Client: The target is a site-specific integrase from Escherichia coli.

Target sequence: MCAPNTIDTYARGVNDWLAFCHSVALTAAVAGRDTVALYVRSLHTGRQLAAATIRHRLTVVRLYNDWLCEEGIRERNPVRRGVWKTEGKEKLV

Starting nanobody, numbered sequentially: DVQLVESGGGLVQPGGSLRLSCAASGDNFRIIMMGWYRQAPGKQRELVATIPARYLTNYADSVKGRFTISRDNAKNTVYLQMNSLRPEDTAVYYCNALILRGDVWVQVYWGQGTLVTVSS

In silico complex, binder last:
């Protein structure tokens, strides 16, 4: 019997990302920035996850892609640097 | 399948040192990250250290400066160097790993644990 921990959270996030890549007929080794953007939209609009949860999921995807780069499986990490935000401020025009 | 086996536990006096090892074995797997957890009698299992990538380590506050996690990717092995041991470090120490299976999905594996006793 084990309590939830950081590694379990990372595992769930990686598997969620791998499943998303599979659902769009891609592997994580080739999924680009456009695929990451579609994933984030699916989390925000489709599954309505909170912004903090989405940022955590992106951190997991970034770390996984860092690992792919270190393993020589891909050359570049597709996750943009910086903090993702779910909404811009409403435009005041 | 994949198995994790810890070794290096034992009885040590306060102020002493131990080095734990955890080796992964099996077919068709890659290790993404490894970590060490511990469980003292009557307490919940707690994080000790993780090594999500060779260069990015994380430590519990209670062990910072005393414990060092490292890994040897060629041997699929993680180590925990424990220095300046205290009686409160007495616990069963477990390793775990996040492992990519067949390039398809990831899974967490746990070892069976190794006992560390710090006592006069």
């Amino acid at each position: 019997m084990c309590a939830p921990n950081t590694i379990d959270t990372y595992a769930r996030g990686v598997n969620d990302w791998l499943a998303f890549c599979h659902s769009v007929a891609l592997t994580a080794a080739v999924a680009g920035r456009d695929t990451v953007a579609l994933y984030v939209r699916s989390l925000h609009t489709g599954r309505q996850l909170a912004a903090a949860t989405i940022r955590h999921r992106l951190t997991v995807v970034r770390l996984y892609n860092d690992w792919l780069c270190e393993e020589g499986i891909r050359e570049r990490n597709p996750v943009r640097r910086g903090v993702w935000k779910t909404e811009g401020k409403e435009k005041l025009v | 399948d994949v198995q994790l086996v810890e070794s290096g536990g034992g009885l040590v006096q306060p102020g002493g040192s131990l080095r734990l090892s955890c080796a992964a074995s099996g077919d068709n797997f890659r290790i993404i990250m490894m970590g060490w957890y511990r469980q003292a009698p009557g307490k919940q299992r707690e994080l000790v250290a993780t090594i999500p990538a060779r260069y990015l380590t994380n430590y519990a506050d209670s062990v910072k400066g005393r414990f060092t996690i490292s890994r040897d990717n060629a041997k699929n092995t993680v180590y925990l160097q424990m220095n300046s041991l205290r009686p409160e470090d007495t616990a069963v120490y477990y390793c775990n790993a996040l492992i990519l299976r067949g390039d398809v999905w990831v899974q967490v594996y746990w070892g069976q644990g190794t006992l560390v006793t710090v006592s006069s």

Consultant: All structures and binding outcomes here are predictions from modelled interfaces, not measurements.

Client: Would A97M/V106L change how the binder binds?

Consultant: Yes, it is predicted to bind far more weakly. In the starting design, binder Ala97 grazes the target's Ile7, while Val106 rests against its Ala11 and Val14 and makes a backbone hydrogen bond to Asn15. The candidate has no reliable pose, so crowding by the larger side chains is only a guess.

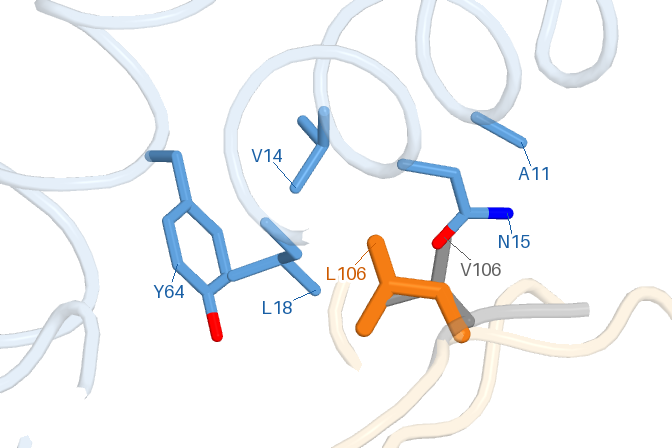
V106L beside target Ala11, Val14 and Asn15, with old side chains gray, new ones orange and target residues blue. Throughout, dashed lines are the polar contacts of just the one model drawn; the text counts only contacts that most of the models share.

Client: Does T50V/P52F/R101K make the association less stable?

Consultant: No, the predicted association becomes more stable, making this the running best. In CDR2, Pro52 has no lasting contact, whereas Phe52 reaches the target's Leu63 and Trp67. Binder Arg54 also gains contact with target Glu70. Positions 50 and 101 stay off the interface, so an aromatic ring covering hydrophobic surface is the likeliest explanation, though it isn't tested alone.

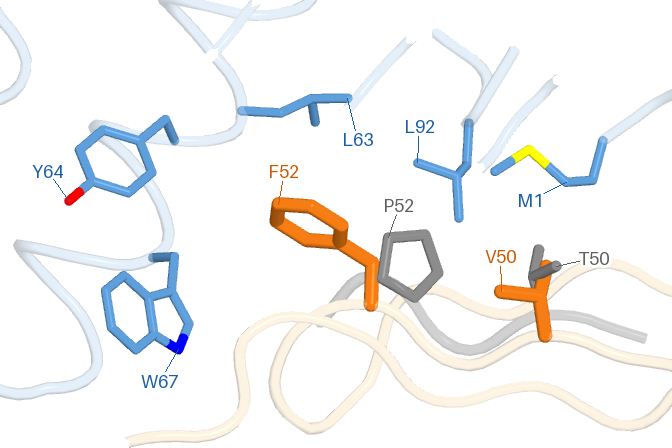
P52F and T50V with target Leu63, Tyr64 and Trp67.

Client: Does R30P/L56I/L98R favour binding or disfavour it?

Consultant: The prediction strongly disfavours it, with no dependable pose. Proline cannot replace binder Arg30's salt bridge to target Glu71, and Arg98 puts a charge where leucine meets the target's Ile7, Tyr10 and Ala11. Either could hurt. Binder Leu56 has only a faint contact with target Leu63 to lose.

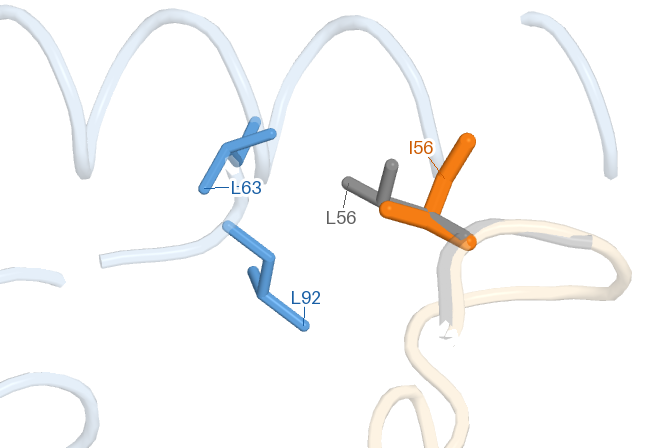
L56I laid onto the earlier design's pose, near target Leu63 and Leu92.

Client: Would V50M/L98H/L100V be a step backward?

Consultant: Yes, predicted binding worsens greatly, again without a trustworthy pose. Histidine brings polarity to binder Leu98's hydrophobic site, and valine shortens the side chain that meets target Trp67. Met50 enlarges a binder residue outside the interface. Their effects can't be separated.

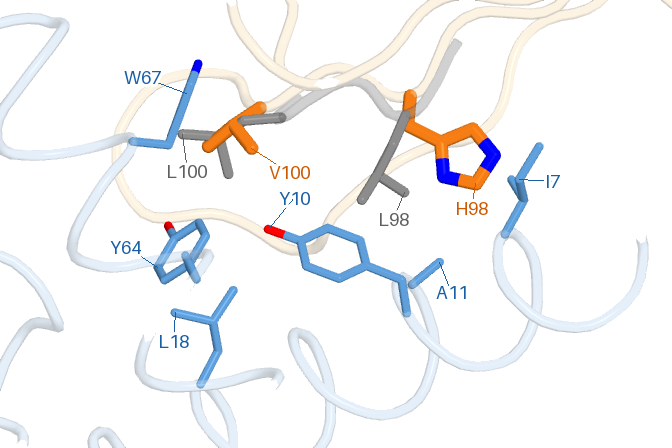
L98H and L100V with target Ile7, Tyr10, Ala11 and Trp67.

Client: Would F52M/L56F/L98V bind any differently from the running best?

Consultant: Yes, more weakly in the model. Met52 keeps the target's Leu63 but trades Trp67 for Tyr10, and Phe56 loses the light touch on Leu63. Val98 retains leucine's partners, and binder Tyr37 gains target Ile7. Losing the ring at 52 may matter, but the contacts aren't decisive.

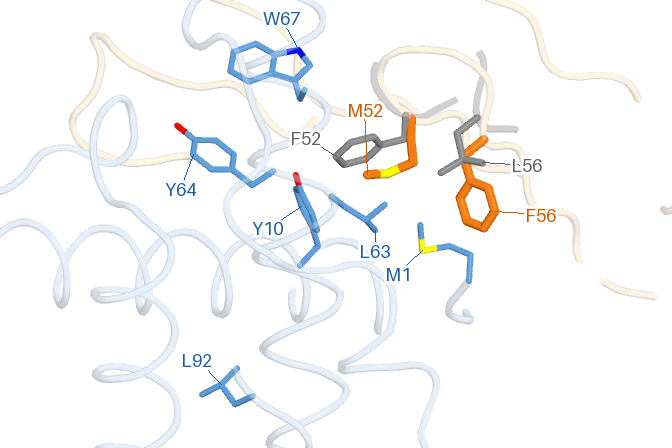
F52M and L56F with target Tyr10, Leu63 and Trp67.

Client: Does R30K/F52R/V108A destabilise the association?

Consultant: Yes, it is predicted to be less stable. Lys30 keeps the target's Trp67 but loses Ile73 and the Glu71 salt bridge. Arg52 swaps hydrophobic contacts for a salt bridge to target Glu70, which binder Arg54 no longer touches. Ala108 only brushes target Ile7, where valine sits snugly. The new charge pair apparently can't repay those losses.

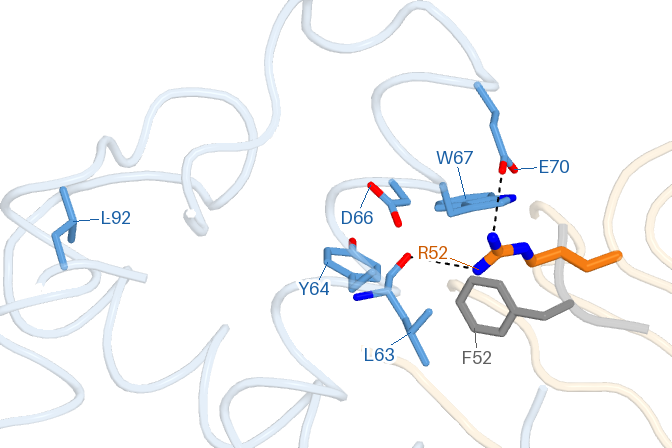
F52R with target Leu63, Trp67 and Glu70.

Client: Is binding favoured by N96I/L98V?

Consultant: It is disfavoured in the prediction. Ile96 meets the target's Ile7 as asparagine does, but Val98 holds only Tyr10, giving up Ile7 and Ala11. Binder Ile32 and Tyr37 gain contacts with target Tyr10 and Ile7, respectively. Leucine's reach may matter, though valine keeps all its partners in the earlier candidate.

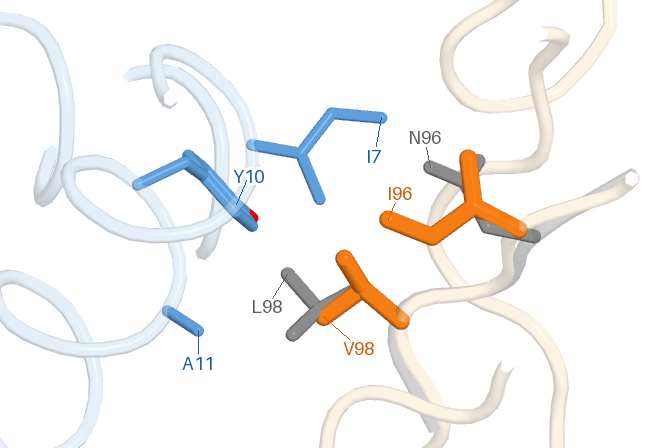
L98V and N96I with target Ile7, Tyr10 and Ala11.

Client: Would A53G/L56H set the binder back?

Consultant: No, it is a predicted step forward and becomes the running best. His56 sits against the target's Leu63, which leucine only skims, and hydrogen-bonds to Asp66. Histidine plausibly suits this border between nonpolar and acidic surface. Gly53 keeps alanine's faint contacts but may let the loop adjust, as binder Phe52 shifts from target Trp67 to Tyr64.

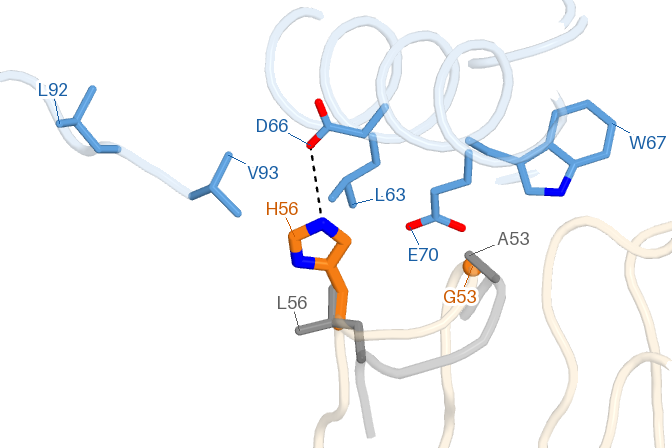
L56H and A53G with target Leu63, Asp66, Trp67 and Glu70.

Client: Would R30F/H56M alter binding?

Consultant: Yes, modelled binding is weaker. Phe30 still meets the target's Trp67 and Met56 its Leu63, but the Glu71 salt bridge and Asp66 hydrogen bond disappear. Binder Tyr55 also leaves target Glu70. Nonpolar replacements seem poorly matched to this acidic stretch.

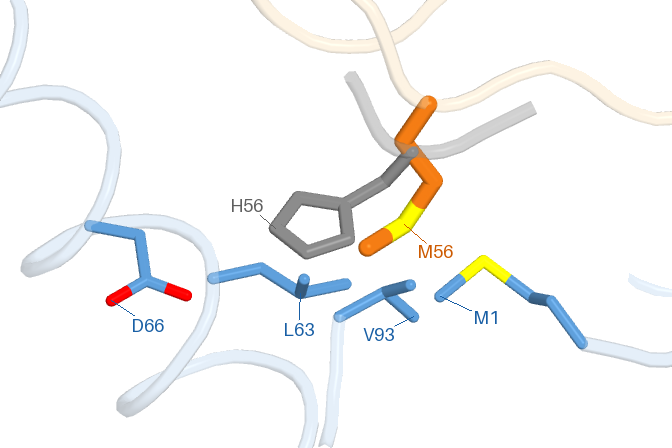
H56M with target Leu63 and Asp66.

Client: Does R30W/F52V/N58S make the complex less stable?

Consultant: Yes, far less stable by prediction. Trp30 touches the target's Trp67 but cannot form a salt bridge with Glu71. Where Phe52 now spans the target's Tyr10, Leu63 and Tyr64, valine reaches only Leu63. Ser58 drops a marginal contact with target Asn5. The first two losses probably dominate.

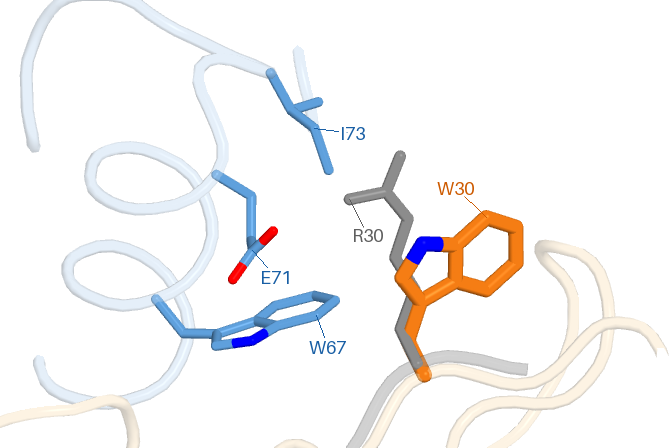
R30W with target Trp67, Glu71 and Ile73.

Client: Does F52A/R54H/A97L help binding or hinder it?

Consultant: It hinders predicted binding severely. Ala52 loses all the ring's contacts, and Leu97 no longer grazes target Ile7. His54 preserves arginine's contacts with target Glu70 and adds a hydrogen bond to Glu71. However, binder His56 loses its bond to target Asp66, and binder Leu98 leaves target Ile7. An extra polar bond seems no substitute for that much lost contact.

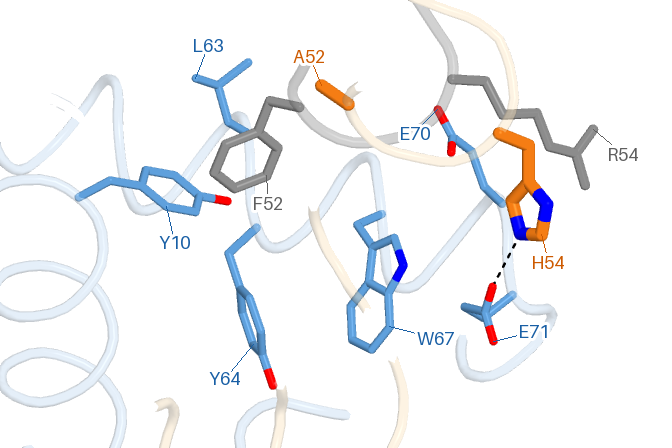
F52A and R54H with target Tyr10, Leu63, Tyr64, Glu70 and Glu71.

Client: Would F52M/R54G/W105P be a step backward?

Consultant: Yes, computed binding worsens. Met52 holds only the target's Leu63. Gly54 keeps the backbone hydrogen bond to target Glu70 but has no side chain to lay against it. Pro105 replaces a tryptophan that hardly engages the target, yet neighbouring Val106 loses target Ala11, perhaps because proline constrains CDR3.

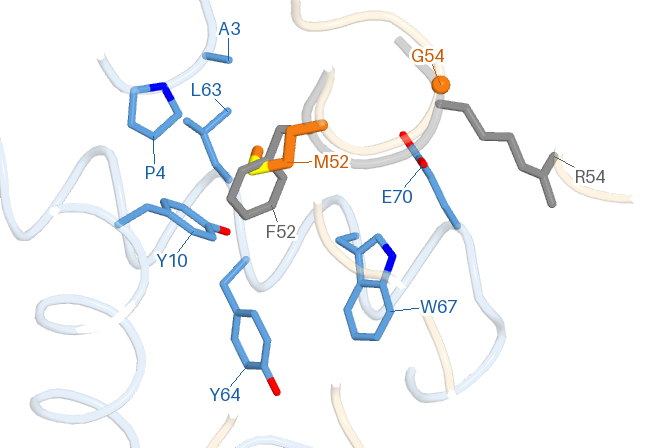
F52M and R54G with target Tyr10, Leu63, Tyr64 and Glu70.

Client: Would H56Y/V106L bind any differently?

Consultant: No, essentially no differently in the model, so the running best stays. Tyr56 keeps target Leu63 without the Asp66 bond. Leu106 gives up target Ala11 and the backbone bond to Asn15, lying instead along Val14, Asn15 and Leu18. With contacts also shifting elsewhere, gains may offset losses. Leucine's tolerance here casts suspicion on A97M in the first candidate.

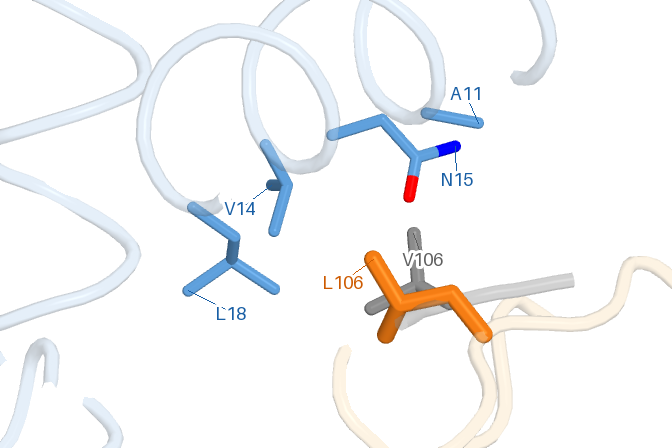
V106L with target Ala11, Val14, Asn15 and Leu18.

Client: Does G53F/V104S/V108G loosen the association?

Consultant: Yes, predicted stability falls sharply. Unlike glycine, Phe53 presses against the target's Asp66, Trp67 and Glu70, but the pose shifts: binder Phe52 loses target Tyr64, and binder Arg54 loses target Glu70. Gly108 abandons target Ile7, while Ser104 skims target Leu18 as valine does. The added ring may wedge CDR2 out of place.

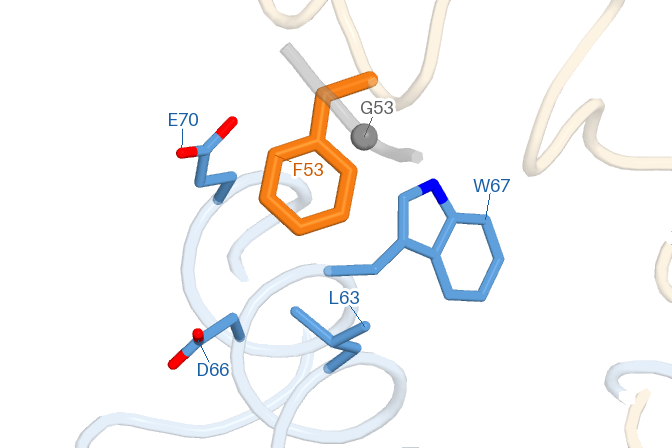
G53F with target Asp66, Trp67 and Glu70.

Client: Does F52M/H56M/W105T favour binding?

Consultant: The model disfavours it. Met52 keeps the target's Tyr10 and Leu63 but misses Tyr64. Met56 cannot maintain the bond to target Asp66, and binder Tyr55 again leaves target Glu70. Thr105 is as peripheral as tryptophan, so the CDR2 edits are the likelier cause.

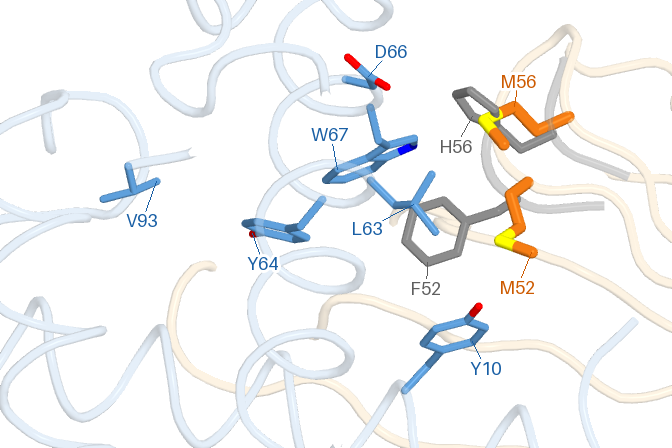
F52M and H56M with target Tyr10, Leu63, Tyr64 and Asp66.

Client: Would T57K/G102S/W105L be a setback?

Consultant: No, a predicted advance, and it becomes the running best. Lys57, like threonine, makes no lasting contact. Ser102 newly brushes the target's Leu18, and Leu105 skims Asn15 and Leu18 as tryptophan does. Binder Val104 gains target His22, so the CDR3 tip may settle better, but the edited residues' own contacts explain little.

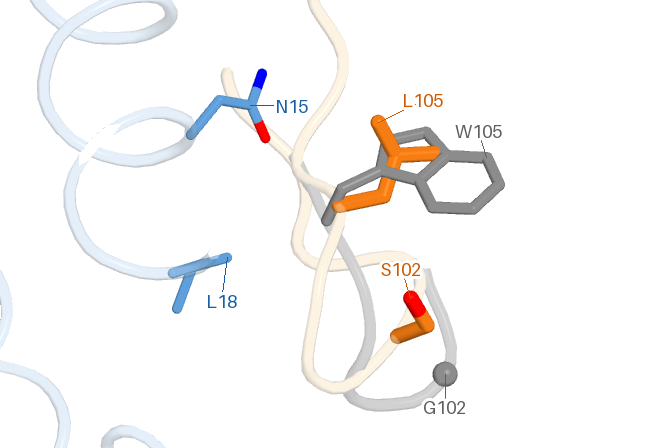
W105L and G102S with target Asn15 and Leu18.

Client: Would R30K/I31T/I32S change binding?

Consultant: Yes, it is expected to be far weaker. Lys30 loses the target's Ile73 but keeps the Glu71 salt bridge. Thr31 retains the backbone bond to target Trp67, and Ser32 still meets target Tyr64 and Trp67. These contacts hardly explain such a drop. Smaller, polar side chains may cover the aromatic surface less well than isoleucines.

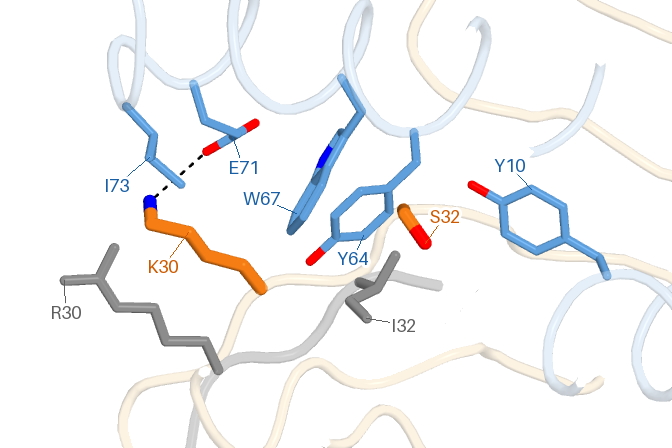
R30K and I32S with target Tyr64, Trp67, Glu71 and Ile73.

Client: Does I32P/N58D make the association less stable?

Consultant: No, predicted stability is about the same, so it isn't carried forward. Pro32 keeps the target's Trp67 but loses Tyr64, and Asp58 stops brushing Asn5. Binder Phe52 gains target Val14, while binder Ile31 and His56 lose their hydrogen bonds and Val104 loses target His22. The contacts don't explain why these losses cost so little.

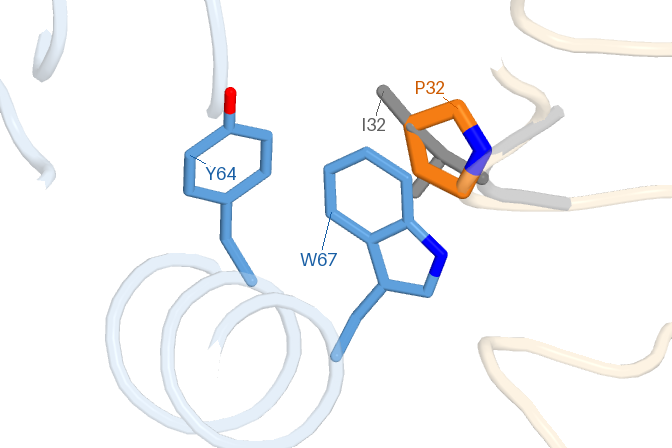
I32P with target Tyr64 and Trp67.

Client: Which design is best overall?

Consultant: The one combining T50V/P52F/R101K, A53G/L56H and T57K/G102S/W105L, predicted to bind far better than the start, with a confidently modelled interface.

Final sequence: DVQLVESGGGLVQPGGSLRLSCAASGDNFRIIMMGWYRQAPGKQRELVAVIFGRYHKNYADSVKGRFTISRDNAKNTVYLQMNSLRPEDTAVYYCNALILKSDVLVQVYWGQGTLVTVSS

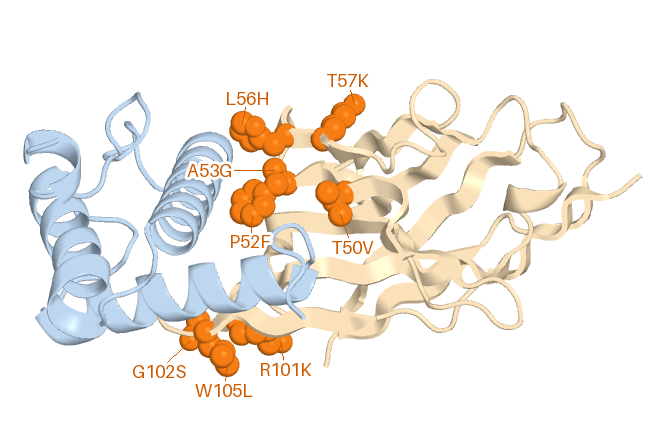
The final complex, with the target pale blue, the binder pale orange and side chains that differ from the start as orange spheres.

Client: What does this target want from a binder?

Consultant: The predictions favour hydrophobic coverage of its helices, with polar partners along the acidic edge, although grouped edits leave individual contributions uncertain. Binder Phe52 spans the target's Tyr10, Leu63 and Tyr64, and every candidate replacing it fares worse. Binder Met33, Leu98, Val106 and Val108 cover the target's Ile7, Tyr10, Ala11 and Val14, while binder Ile32 and Leu100 meet target Trp67. These positions appear to suit nonpolar side chains, with some latitude at 32 and 106.

At the edge, the predictions favour binder Arg30 for target Glu71, Arg54 and Tyr55 for target Glu70, and His56 for target Leu63 and Asp66, though that last hydrogen bond isn't indispensable. They argue against bulk at binder positions 53 and 97, charged, polar or shorter side chains at 98, trimming 108, and making 31 and 32 polar together.